User: The target is large ribosomal subunit protein uL29 from Chloroflexota.

Target sequence: MRISEVRELDDTELGKELGDQERGLMNLRFRKATLQLSNTNELKNARRTIARIKTVIRERVITAGLEVEQAAPEKPADIAPEPETSTETTTESEGK

Starting minibinder: SPEERDAANLAFAEKILEQGYEEMVRIARENGVSDEILDRELDLFQERFIAVVNSIRANGGPGARPIMADFLKKFIPYFLEVVRRNQ

All structures and effects on binding here are computed, not measured, and may be mistaken.

What happens with L10E and L42I together?

Advisor: The variant ranks far worse than the start, which remains the incumbent. Binder L10, on helix 1, originally rests against target T34 and Q36, while L42, on helix 2, has no consistent partner. The new complex cannot be modelled reliably, so contacts cannot show which substitution is responsible.

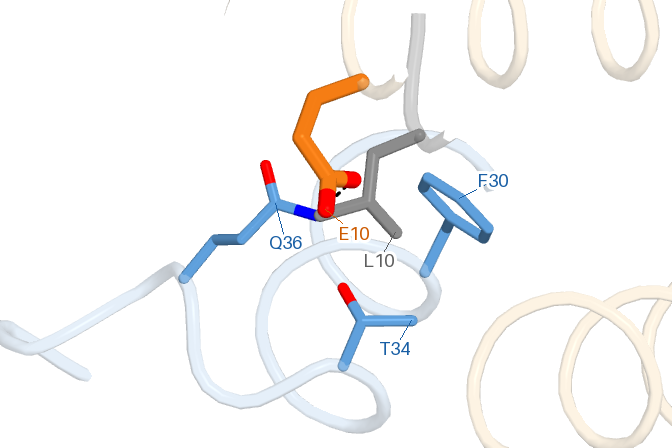
L10E near target F30, T34 and Q36, with the old side chain gray, the new one orange and target residues blue. These views use one predicted model apiece and draw its polar contacts as dashes; the description keeps to bonds found in a majority of the models.

User: What about E22D in the binder?

Advisor: It is expected to enhance affinity, and this variant becomes the incumbent. On helix 1, D22 keeps the salt bridge to target R23 and also lies against that residue, as binder E18 now does. The shorter acid may hold the arginine more snugly.

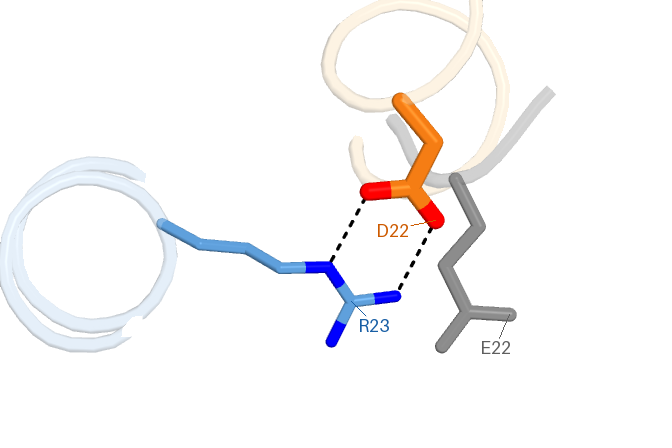
E22D beside target R23.

User: How does R57S fare?

Advisor: Predicted affinity is lower, so R57 stays. From helix 2, the arginine hydrogen-bonds to the backbone of target T34, whereas serine makes no lasting contact, probably for lack of reach. Binder E18 also loses touch with target N27.

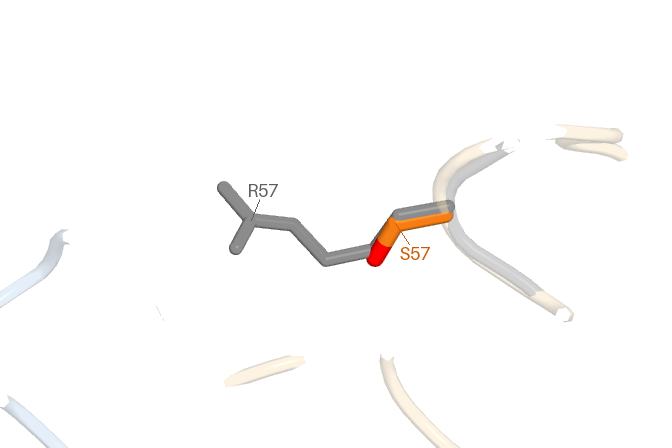
R57S, with the old binder overlaid on the new pose and no target residue near enough to draw.

User: And E18Y with Q46L?

Advisor: The pair ranks far better, and both are carried forward. On helix 1, Y18 still lies against target R23 and N27, without the glutamate's salt bridge and hydrogen bond. On helix 2, L46 gives up hydrogen bonds to target R29 and the M26 backbone, but still touches both residues and adds F30. Binder E14 loses some contact with target R31. Leucine plausibly suits the greasy M26 and F30 surface, though neither substitution is tested alone.

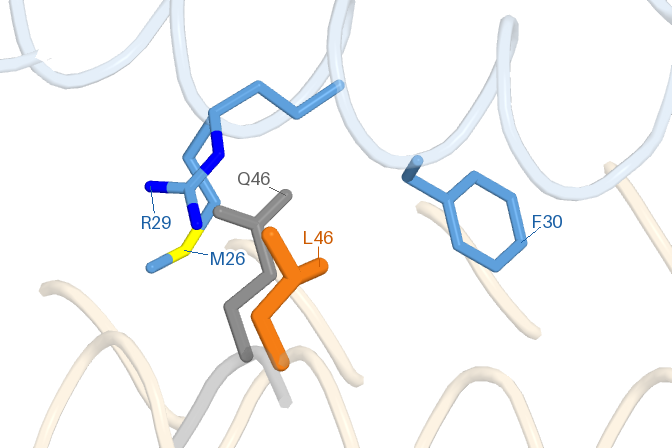
Q46L among target M26, R29 and F30.

User: What does D22W do?

Advisor: It is expected to reduce affinity sharply, so D22 is retained. Tryptophan spreads over target E22, R23 and M26 but forfeits the salt bridge to R23, and the binder shifts. Binder R29 and D35 now pair with target E22 and K54, respectively, although that arginine also nears the like-charged K54. Binder L10, A13 and E14 lose interactions with target Q36, F30 and R31. Lost charge and added bulk may both contribute.

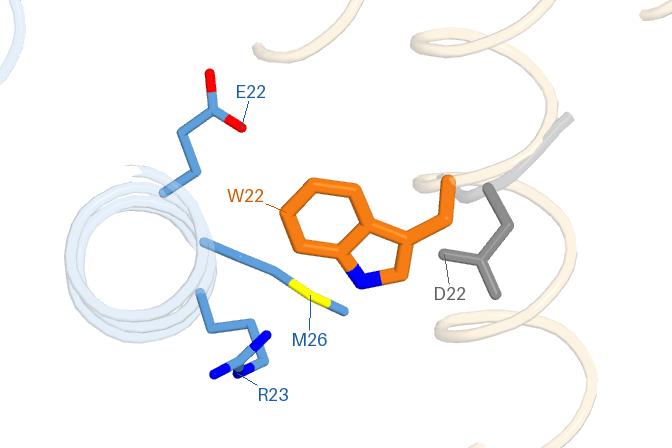
D22W with target E22, R23 and M26, the old binder superimposed on the new pose.

User: How does L10V compare?

Advisor: It ranks about level with the incumbent, which stays. Valine touches Q36 in a target loop just as leucine does, suggesting that a smaller nonpolar side chain suffices.

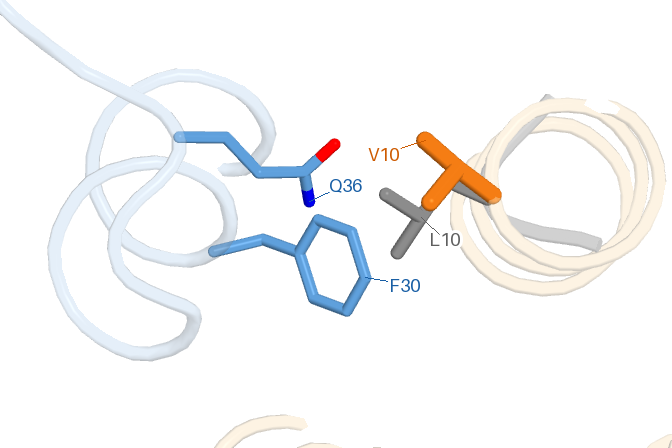
L10V near target F30 and Q36.

User: What comes of Y18L plus D70S?

Advisor: Predicted affinity is higher, making this the new incumbent. L18 keeps the tyrosine's contact with target R23 but leaves N27, and position 70, on helix 3, engages the target with neither side chain. Binder E14 regains contact with target R31, while binder L17 and I50 part from target N27 and F30, respectively. Leucine may fit the arginine's hydrocarbon stem well, but an indirect contribution from D70S cannot be excluded.

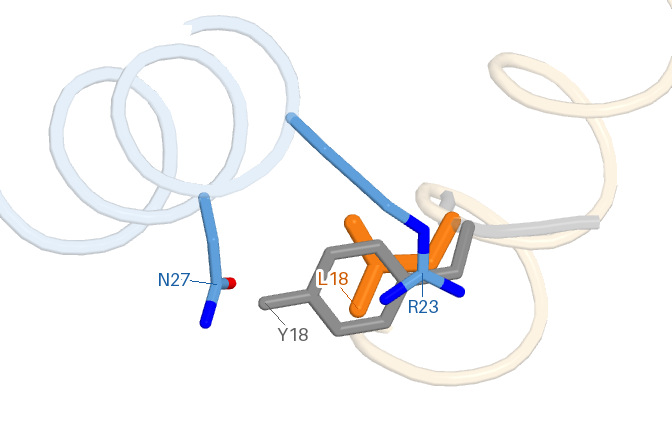
Y18L beside target R23 and N27.

User: What about L17F with L42M?

Advisor: Predicted affinity is essentially unchanged, and neither is kept. On helix 1, F17 covers target M26 and F30 as leucine does. Binder L42 sits against M26 in the incumbent, but M42 only grazes it, and binder F45 and L46 lose it. Gains elsewhere, including a hydrogen bond from binder E14 to target N27, may compensate.

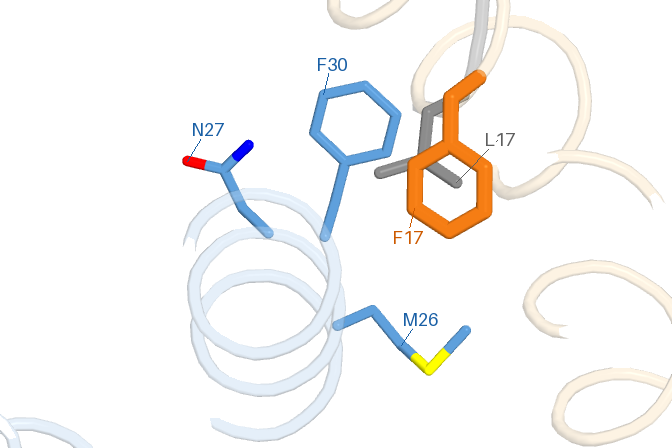
L17F with target M26, N27 and F30.

User: And A13S?

Advisor: The ranking hardly moves, so A13 remains. Serine meets target F30 from helix 1 as alanine does, with some rearrangement of helix 2 contacts. A small polar group seems acceptable beside the ring.

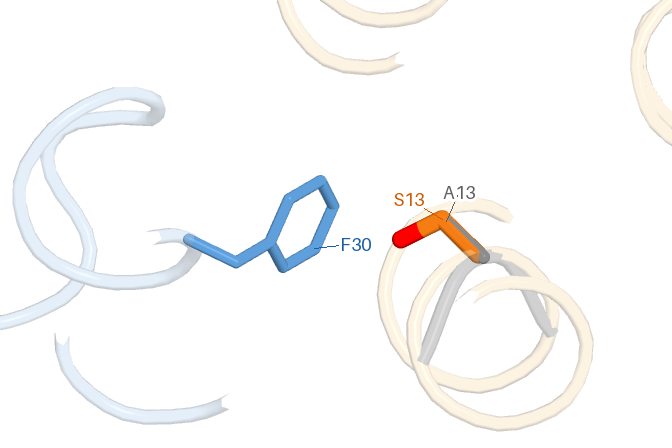
A13S beside target F30, with the old binder laid over the new pose.

User: What is the effect of F45V?

Advisor: No clear change in affinity is expected, and the incumbent stands. Binder F45 reaches target M26 from helix 2, while valine has no regular partner. That contact looks dispensable, perhaps because other binder residues also surround the methionine.

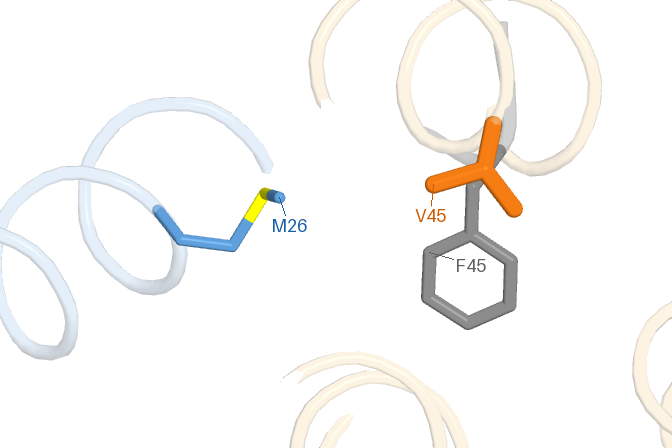
F45V near target M26.

User: How do F49W and I50Y do together?

Advisor: They rank worse and are dropped. On helix 2, W49 retains the contact with target F30, and Y50 touches target T34 as well as the isoleucine's partner, A33. Binder E14 trades contact with target R31 for N27. The larger rings may fit awkwardly, but the contacts neither explain the decline nor single out a substitution.

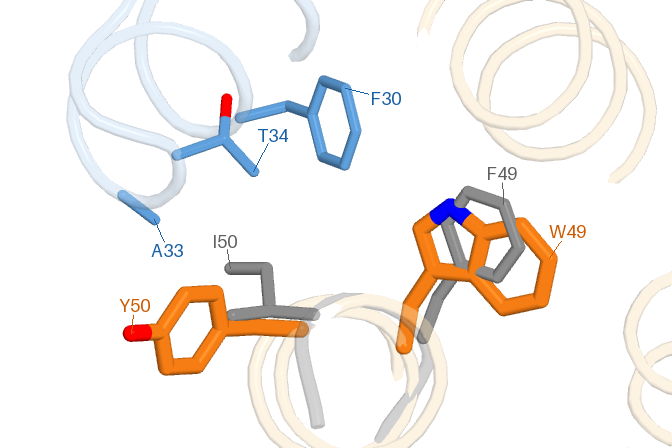
F49W and I50Y with target F30, A33 and T34.

User: What about I50N alone?

Advisor: It ranks about the same as the incumbent and is not adopted. Asparagine still meets target A33, so this position apparently need not be hydrophobic. Binder E14 moves from target F30 and R31 toward N27, and binder L42 loses target M26, without evident net cost.

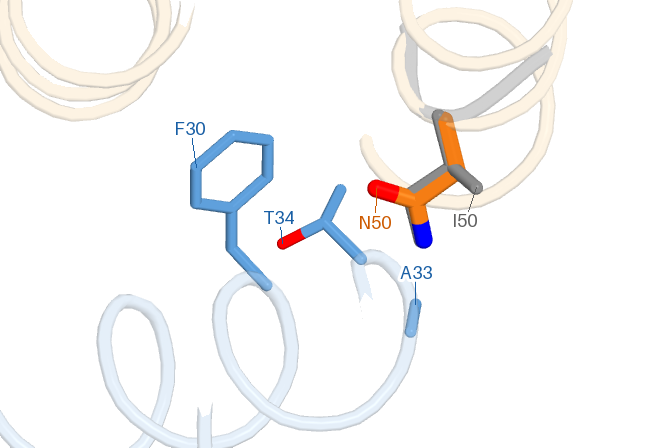
I50N near target F30, A33 and T34.

User: What happens with L42W?

Advisor: Predicted affinity is much lower, so L42 stays. Tryptophan touches target M26 as leucine does, but binder L17 and F45 lose that residue, while binder Y21 gains target E22. The bulky ring may disrupt the cluster around M26 in a way the slimmer methionine at position 42 does not.

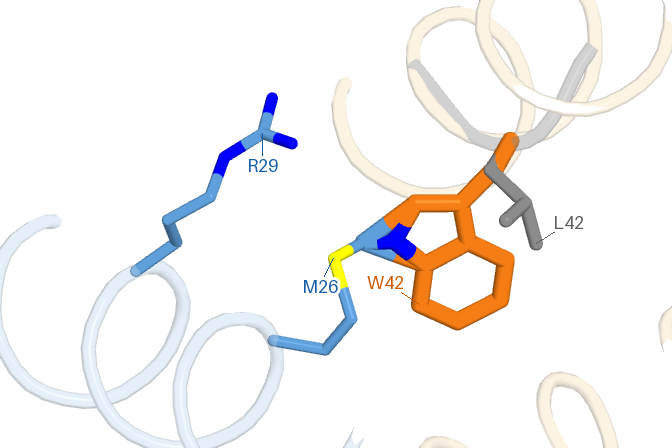
L42W with target M26 and R29, the old binder overlaid on the new pose.

User: And A13G?

Advisor: The variant ties roughly with the incumbent, which is retained. Glycine only brushes target F30, while binder L10 picks up target T34. Together with A13S, this suggests that the alanine's contact with the ring contributes little.

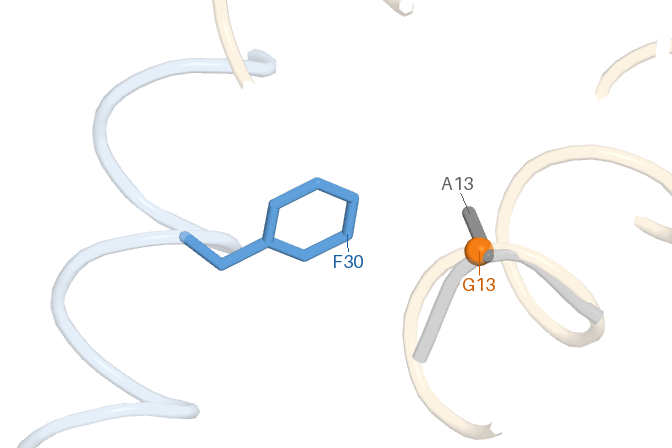
A13G beside target F30.

User: What does E14R do?

Advisor: It is expected to leave affinity about where it is, so E14 remains. On helix 1, arginine keeps the contact with target F30 but loses target R31, salt bridge included. Since even charge reversal is tolerated, that bridge probably matters little.

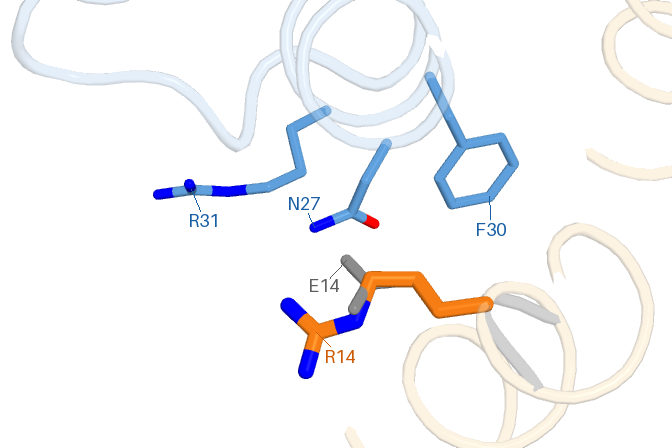
E14R with target N27, F30 and R31, the old binder superimposed on the new pose.

User: How about E14Q with Y21W?

Advisor: The ranking is similar, and neither is carried forward. Q14 exchanges target F30 and R31 for N27. Farther along helix 1, W21 keeps the tyrosine's partners, target R23 and M26, and extends to target G19 and E22. The wider footprint brings no net benefit, although the substitutions could offset each other.

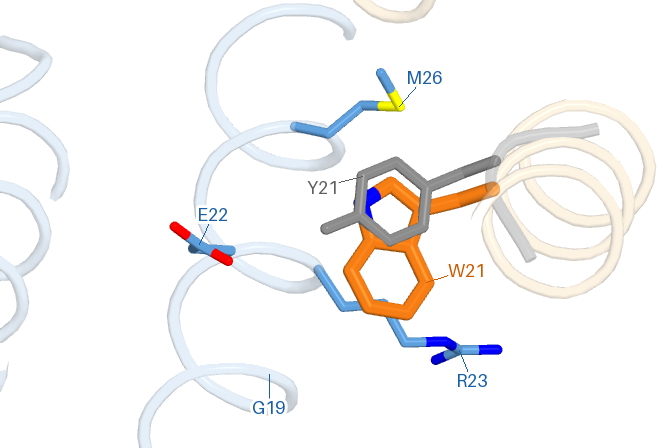
Y21W among target G19, E22, R23 and M26.

User: What comes of A13L plus L18Y?

Advisor: This variant ranks far worse, and the incumbent holds. L13 loses the alanine's contact with target F30, while Y18 keeps target R23 and adds a hydrogen bond to N27. Binder L46 also loses F30, and binder D39 approaches the like-charged target E22. Because Y18 appears in an earlier incumbent, excess bulk at position 13 is a reasonable suspect, but undoing Y18L may cost something too.

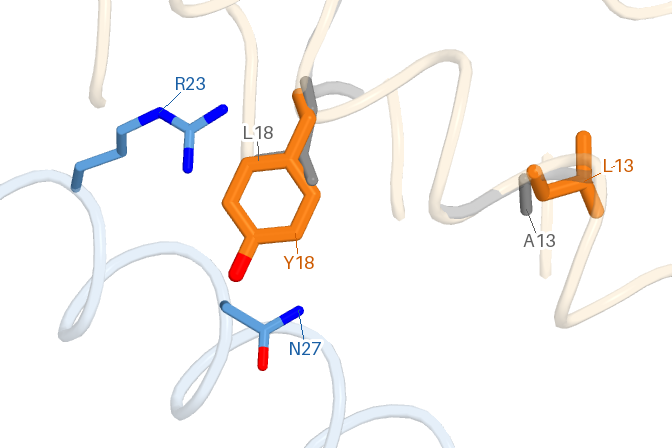
L18Y and A13L with target R23 and N27, the old binder laid over the new pose.

User: And E41A with A69E?

Advisor: Predicted affinity stays much the same, so neither is taken up. Position 41 on helix 2 and position 69 on helix 3 make no persistent contact with the target before or after, which fits the outcome.

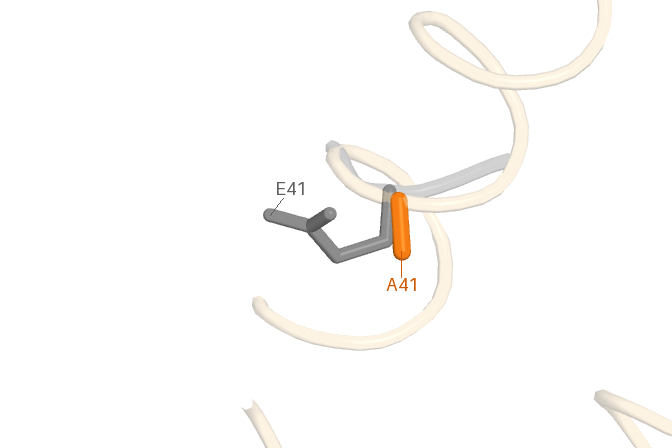
E41A, with no target residue close enough to show.

User: How does Y21R fare?

Advisor: It ranks on a par with the incumbent, and Y21 stays. Arginine lies against target R23 and M26 as tyrosine does, despite bringing its positive charge near R23. Its long stem may stand in for the ring.

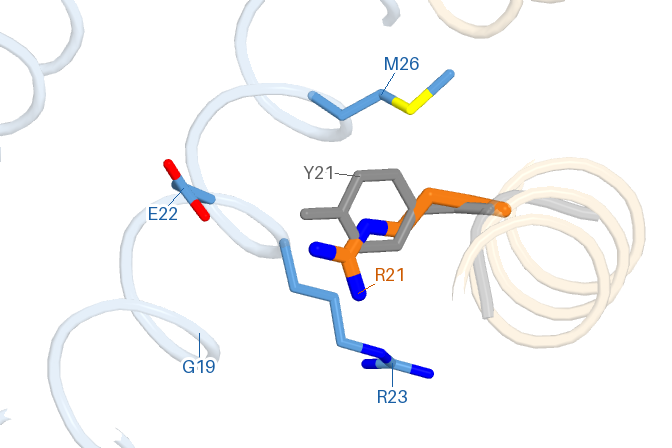
Y21R near target G19, E22, R23 and M26.

User: Which design is best overall?

Advisor: The incumbent carrying E18L, E22D, Q46L and D70S is best. It ranks far better than the start, and its interface is modelled with confidence.

Its sequence: SPEERDAANLAFAEKILLQGYDEMVRIARENGVSDEILDRELDLFLERFIAVVNSIRANGGPGARPIMASFLKKFIPYFLEVVRRNQ

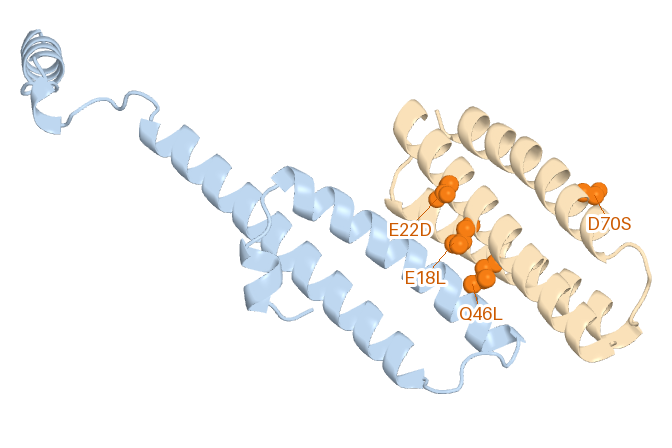
The whole final complex, with the target pale blue, the binder pale orange and side chains that differ from the start as orange spheres.

User: What does this target want from a binder?

Advisor: The predictions favor a nonpolar face on helices 1 and 2 that covers target M26 and F30, built around binder L17, L42, L46, F49 and V53. Beside target R23, they favor a short acid at binder position 22 and leucine at 18, though the support for L18 and L46 comes from paired substitutions. They also favor binder R57, which reaches the backbone of target T34. Binder D43 forms a salt bridge with target R29, but, like V53, is never varied.

Binder positions 14, 21 and 45 appear permissive, while 10 accepts valine, 13 accepts small residues and 50 accepts asparagine. The predictions disfavor tryptophan at 22 or 42 and serine at 57, along with the pairs L10E with L42I, F49W with I50Y, and A13L with L18Y. Overall, they favor moderately sized side chains that leave neighboring contacts intact over larger ones that simply touch more of the target.